# A helical minibinder against a cupin type-2 domain-containing protein

A tryptophan on a helix of the target, a cupin type-2 domain-containing protein, is the landmark of this site, with prolines and charged side chains around it.

Target sequence: MPTDLSSQYVFLDAAGHATALAGGDAFWSQPKEDLARYGRGWLVSEYACARDWPQWEMHPQADEIVRLMAGAADLHLEGPAGARVVRLRAGDAYVVPRGAWHTLKVVESCRILHITMGAGTQHRPV

Starting binder, 85 residues: GEEEGLSEEERKRRRLFRKMHRLFMRAIEDPEARKEVYKELDEIAKGSEELQEIVEEFKKNVEDKEFFPMLMGLLHEFVDKILAR

At the start, the binder's fourth helix covers that tryptophan, Trp28, and reaches the target's Cys49 to Gln55 stretch, while its first helix runs along the target's Ser29 to Asp34. All structures and outcomes here are computed, and none has been measured. Each step edits the parent, meaning the best binder so far, and is compared with it.

Step 1. Changing phenylalanine 17 to methionine and phenylalanine 67 to tyrosine sends computed binding sharply down. In the parent, Phe17 on helix 1 lies against the target's Ser29, Gln30 and Pro31, and Phe67 on helix 4 against its Arg51, Trp53 and Pro54. The variant cannot be placed reliably, and neither edit can be singled out.

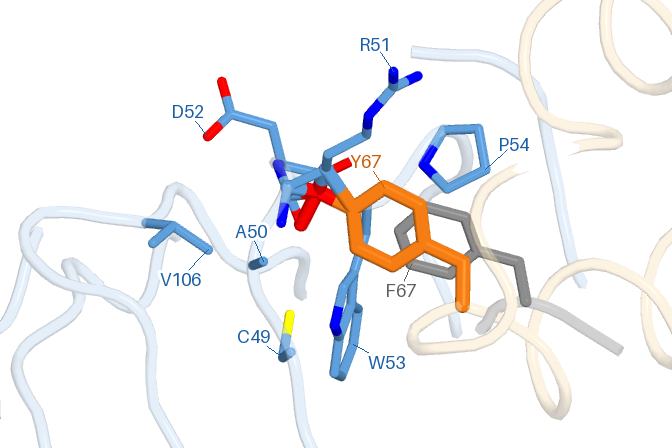
Phenylalanine 67 to tyrosine, with the old side chain gray, the new one orange and target residues, including Arg51, Trp53 and Pro54, blue. These views use one predicted model apiece and draw its polar contacts as dashes; the discussion ignores those that don't recur across predictions.

Step 2. Arginine 14 to histidine with histidine 21 to threonine is predicted to be strongly deleterious. These helix 1 residues give the parent a salt bridge to the target's Asp34 and a hydrogen bond to its Ser29. The shorter replacements may fail to reach, though there is no dependable pose to check.

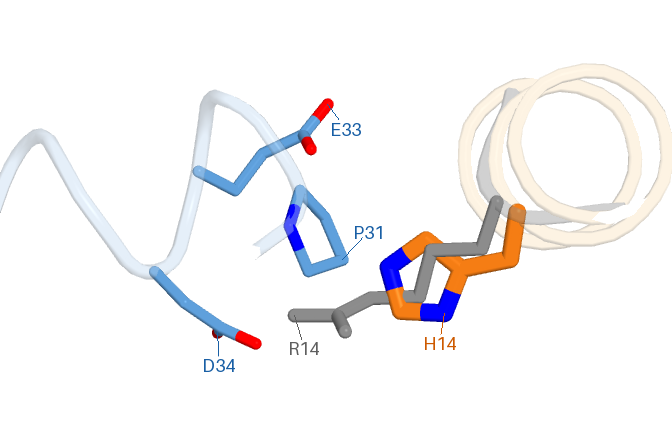
Arginine 14 to histidine, overlaid on the parent's pose near the target's Pro31, Glu33 and Asp34.

Step 3. Asparagine 61 to phenylalanine is computed to be highly unfavorable. Both side chains rest on the target's Pro54 from helix 3. Helix 4 picks up contacts, but the binder's Arg13 and Arg14 lose their salt bridges to the target's Glu33 and Asp34, suggesting that in this parent the ring shifts how the binder sits.

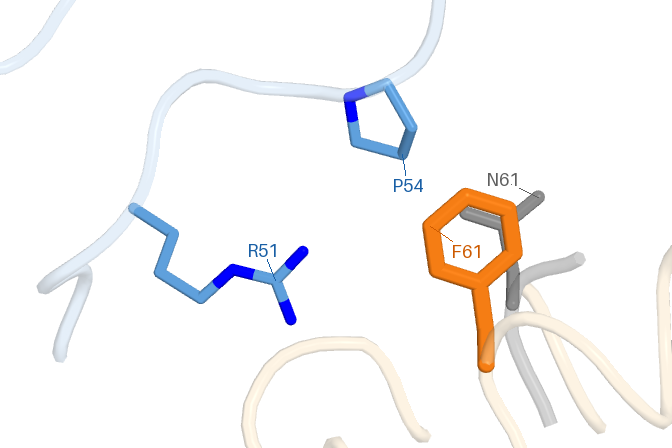
Asparagine 61 to phenylalanine, beside the target's Arg51 and Pro54.

Step 4. With phenylalanine 17 to histidine, computed binding goes up. The phenyl ring lay across the target's Ser29 to Pro31; the imidazole keeps Pro31 and hydrogen-bonds to the Ser29 backbone. A smaller, polar ring probably suits this exposed main chain. The variant becomes the parent.

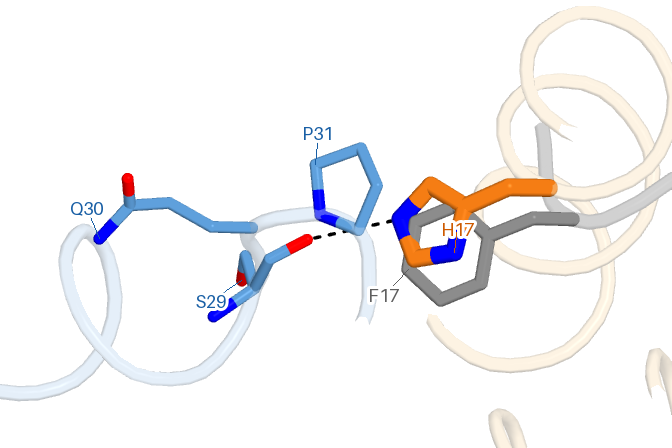
Phenylalanine 17 to histidine, with the target's Ser29, Gln30 and Pro31.

Step 5. Arginine 14 to lysine, histidine 21 to asparagine and phenylalanine 67 to threonine together lower computed binding steeply. The parent's contacts with the target's Asp34, Ser29 and Pro54 region are all at stake, although lysine preserves the charge. No convincing pose emerges to show which gives way.

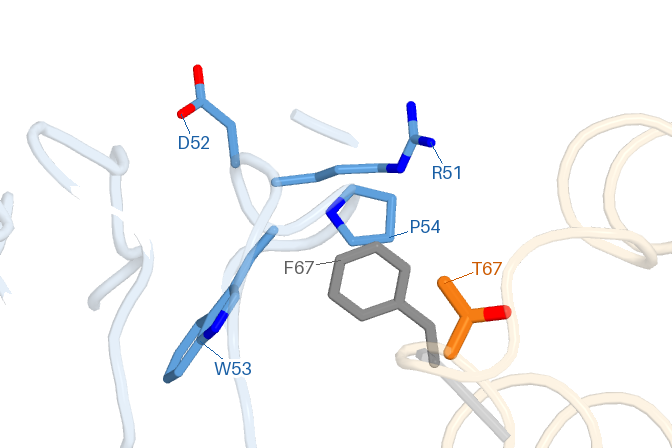
Phenylalanine 67 to threonine, near the target's Arg51, Trp53 and Pro54.

Step 6. Glutamate 66 to valine plus proline 69 to leucine is predicted to be very deleterious. Early in helix 4, Glu66 touches the target's Cys49 and hydrogen-bonds to the backbone of its Ala50 and Arg51; valine makes no lasting contact. Leucine, like proline, meets the target's Trp28, so losing the carboxylate is a plausible, unproven cause.

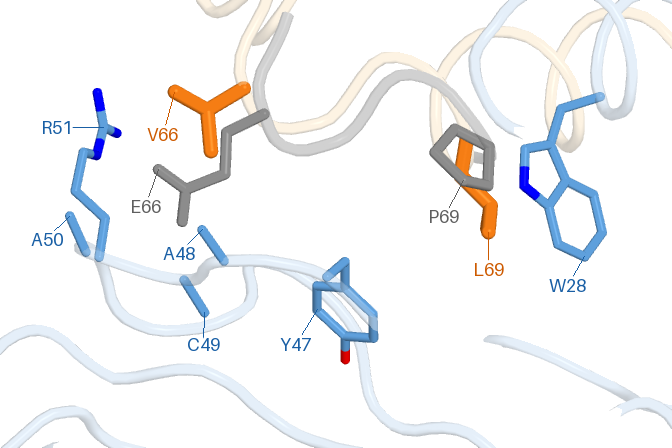
Glutamate 66 to valine and proline 69 to leucine, with the target's Trp28 and Tyr47 to Arg51.

Step 7. Glycine 73 to leucine is predicted to be roughly neutral. This helix 4 position had no stable partner and now reaches the target's His123, while the binder's Asn61 settles against the target's Pro54. The extra packing apparently adds little, and the parent stays.

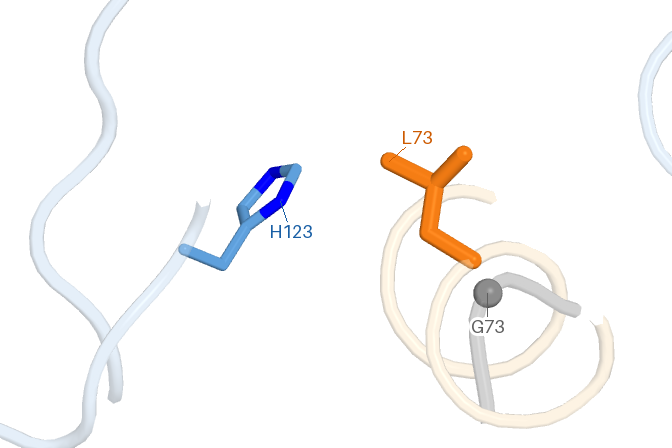
Glycine 73 to leucine, beside the target's His123.

Step 8. Arginine 14 to aspartate, aspartate 64 to serine and phenylalanine 67 to asparagine are jointly computed to be strongly unfavorable. The first two remove the charges that pair with the target's Asp34 and Arg51, and the third removes a ring from its Trp53 and Pro54. The new aspartate may also repel Asp34, but the pose is too uncertain to tell.

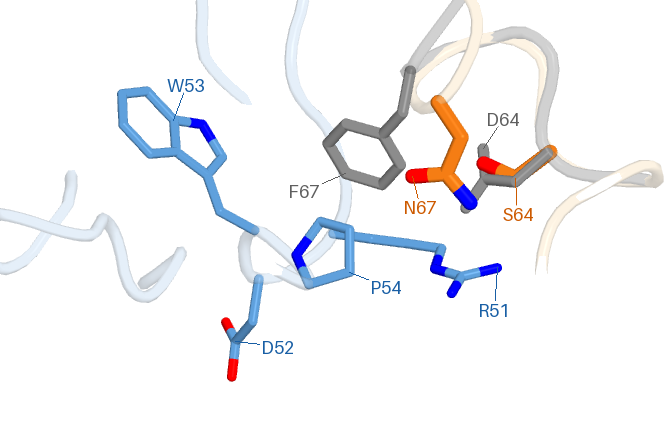
Phenylalanine 67 to asparagine and aspartate 64 to serine, overlaid on the parent's pose near the target's Arg51 to Pro54.

Step 9. Glutamate 57 to threonine, lysine 65 to arginine and glycine 73 to leucine raise computed binding. None of the old residues held a steady contact, nor does Thr57 on helix 3. On helix 4, Arg65 now pairs with the target's Asp25, and Leu73 lies against its Trp28. The binder's His76 gains a hydrogen bond to the target's Lys32 backbone, while its His17 loses the one to Ser29. Since leucine alone was neutral, the gain seems to need at least one other edit. All three are carried forward.

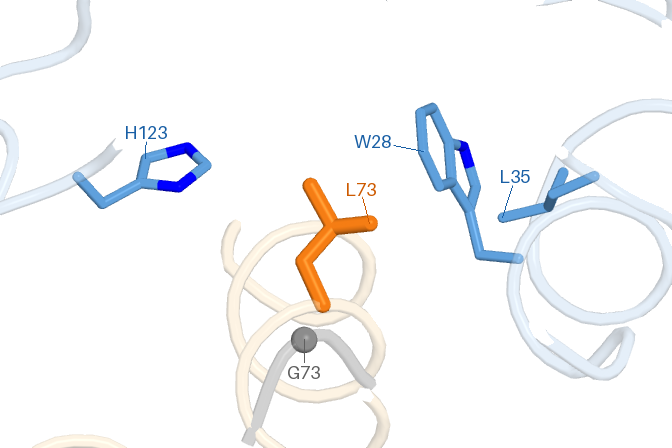
Glycine 73 to leucine, with the target's Trp28, Leu35 and His123.

Step 10. After arginine 13 to serine, aspartate 64 to glutamate and arginine 65 to glutamate, computed binding falls a long way. In the binder's loop, Glu64 keeps the salt bridge to the target's Arg51. Ser13, however, offers the target's Glu33 only a hydrogen bond, and Glu65 lets go of its Asp25. Two lost salt bridges to an acidic surface are the likely cost.

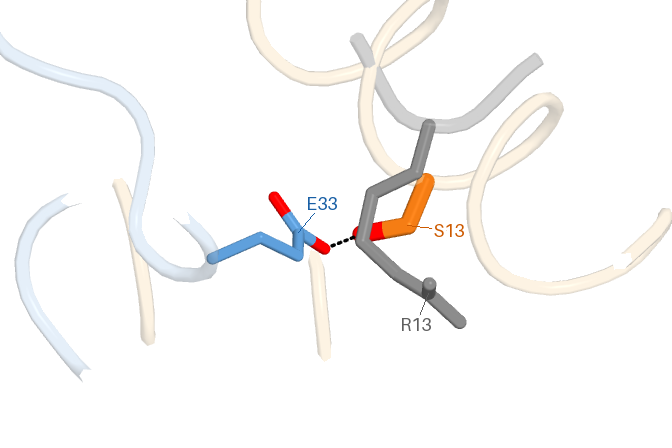
Arginine 13 to serine, beside the target's Glu33.

Step 11. Glutamate 53 to glutamine leaves computed binding essentially unchanged. Neither side chain engages the target consistently from helix 3, so this charge seems to matter little. The edit is not kept.

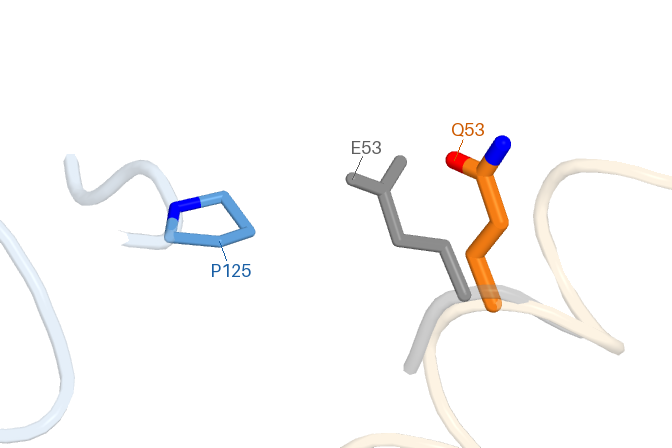
Glutamate 53 to glutamine, with the target's Pro125.

Step 12. Phenylalanine 67 to methionine, methionine 70 to asparagine and histidine 76 to tyrosine are predicted to be severely deleterious as a set. Met67 gives up the target's Trp53 and Pro54, and Asn70 its Gln55. Tyr76 gains the target's Trp28 and Pro31 but loses the bond to its Lys32 backbone. Other contacts shift too, so helix 4 may be seated less well.

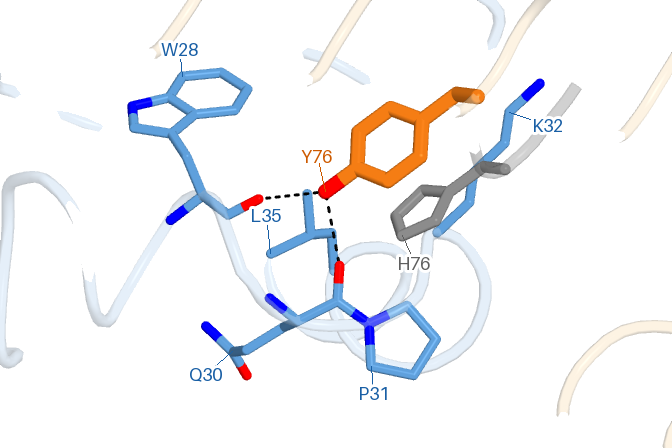
Histidine 76 to tyrosine, among the target's Trp28, Gln30, Pro31, Lys32 and Leu35.

Step 13. Arginine 65 to tyrosine with proline 69 to lysine is computed to be unfavorable. Tyrosine trades the salt bridge to the target's Asp25 for a hydrogen bond and packing, while lysine touches the target's Trp28 and Tyr47 as proline did. Either the lost ion pair or a charge beside those rings could be responsible.

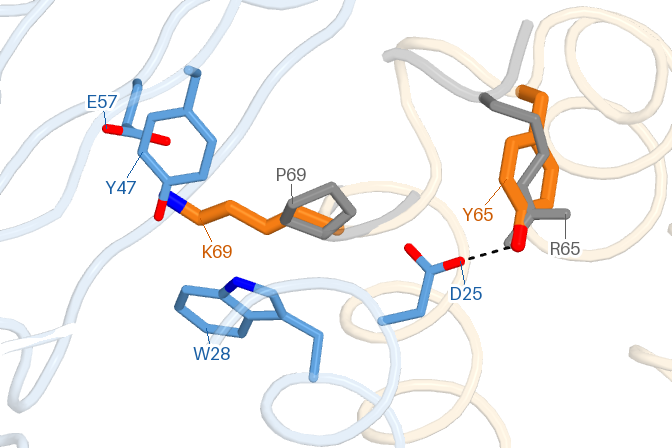
Proline 69 to lysine and arginine 65 to tyrosine, near the target's Asp25, Trp28 and Tyr47.

Step 14. Arginine 13 to asparagine brings computed binding down. Asparagine still touches the target's Glu33 and hydrogen-bonds to it, but cannot form the salt bridge. This lone edit suggests that the positive charge itself is useful here.

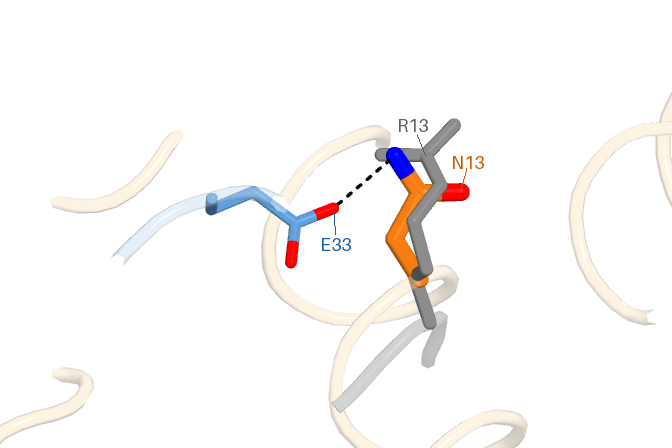
Arginine 13 to asparagine, beside the target's Glu33.

Step 15. Histidine 17 to tyrosine, arginine 65 to asparagine and methionine 72 to glycine cause a large drop in computed binding. The old side chains met the target's Pro31, its Asp25, and its Trp28 and Ser29, respectively. Glycine could both uncover the tryptophan and loosen helix 4, but without a trustworthy pose that remains conjecture.

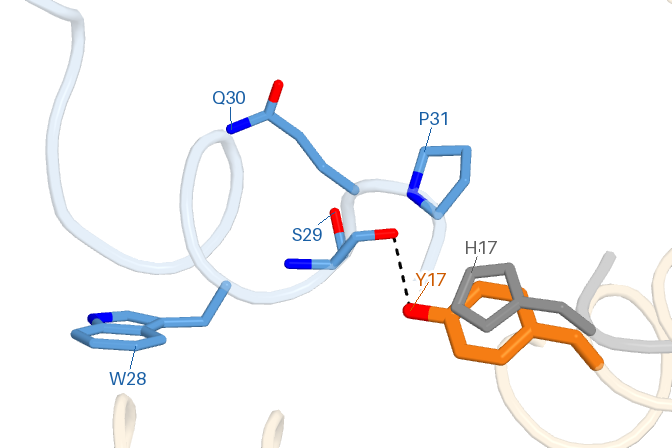
Histidine 17 to tyrosine, with the target's Trp28 to Pro31.

Step 16. Glutamate 53 to methionine and aspartate 80 to alanine are together computed to be very unfavorable. Binder position 53 still has no regular partner, whereas alanine removes the salt bridge from late in helix 4 to the target's Lys32. That loss is the likelier explanation, though it is not tested alone.

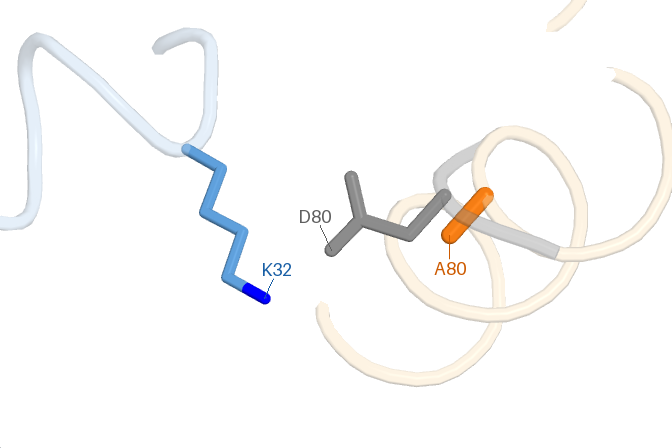
Aspartate 80 to alanine, beside the target's Lys32.

Step 17. Arginine 65 to proline is predicted to be strongly deleterious. The salt bridge to the target's Asp25 disappears, as does the hydrogen bond from the binder's His21 to the target's Ser29. New contacts elsewhere apparently fail to compensate, and proline may also distort the start of helix 4.

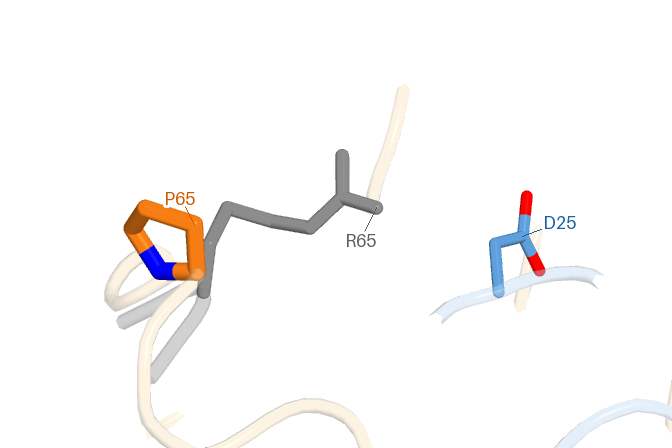
Arginine 65 to proline, beside the target's Asp25.

Step 18. With arginine 65 to lysine and aspartate 80 to glutamate, computed binding goes far down. Both keep the charges that pair with the target's Asp25 and Lys32, yet the binder finds no well-defined placement. Reach and geometry probably matter, consistent with Lys65 lacking a stable partner earlier.

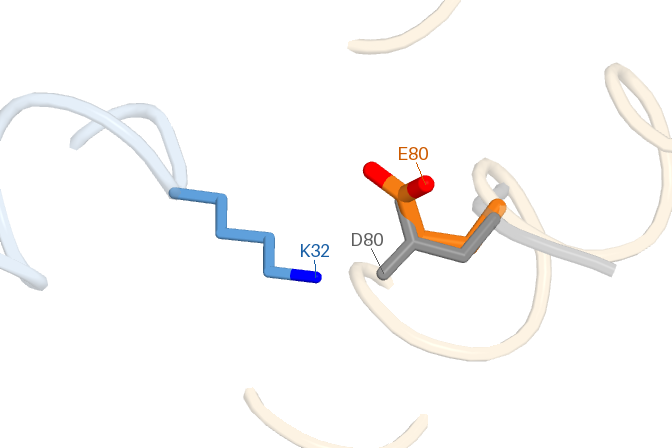
Aspartate 80 to glutamate, beside the target's Lys32.

Step 19. Asparagine 61 to phenylalanine with phenylalanine 67 to asparagine is predicted to be beneficial. Phe61 keeps the contact with the target's Pro54, while Asn67 only grazes that proline and leaves the target's Arg51 and Trp53. The binder's Glu66 gains a salt bridge to that arginine. Since Phe61 was unfavorable with Phe67 present, this patch may have room for only one ring, although the parent has also changed since step 3. Both edits are kept.

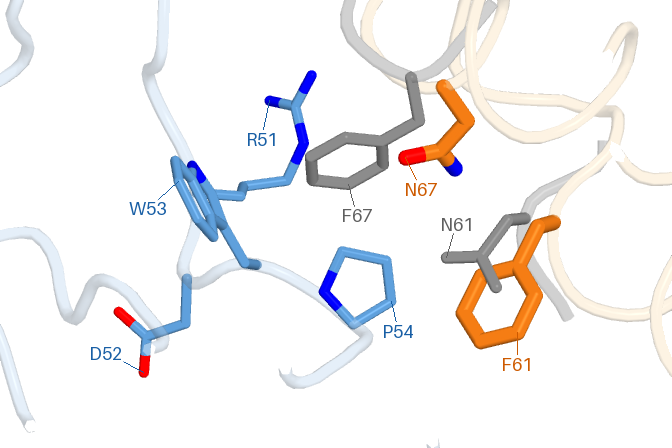
Phenylalanine 67 to asparagine and asparagine 61 to phenylalanine, with the target's Arg51 to Pro54.

The best design combines the edits of steps 4, 9 and 19: His17, Thr57, Phe61, Arg65, Asn67 and Leu73. Its computed binding is far above that of the start, and its interface is predicted with confidence.

Final sequence: GEEEGLSEEERKRRRLHRKMHRLFMRAIEDPEARKEVYKELDEIAKGSEELQEIVETFKKFVEDRENFPMLMLLLHEFVDKILAR

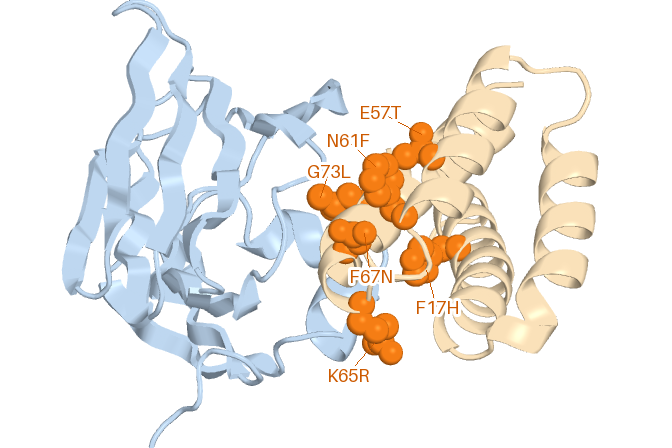
The final complex, with the target pale blue, the binder pale orange and side chains that differ from the start as orange spheres.

The predictions favor a nonpolar cover for the target's Trp28, here the binder's Phe68, Pro69, Met72 and Leu73. At the target's Pro54 they favor the binder's Met70 and a single phenyl ring, best at position 61 with asparagine at 67. Along the target's Ser29 to Lys32, binder histidines 17, 21 and 76 supply compact polar rings, though only position 17 was tested alone.

Around this center, the predictions favor matched charges: the binder's Arg13, Arg14 and Arg65 against the target's Glu33, Asp34 and Asp25, the binder's Asp64 and Glu66 against the target's Arg51, and the binder's Asp80 against the target's Lys32. They argue against removing or reversing those charges, assuming that a side chain of like charge will serve equally well, or placing phenylalanines at both 61 and 67.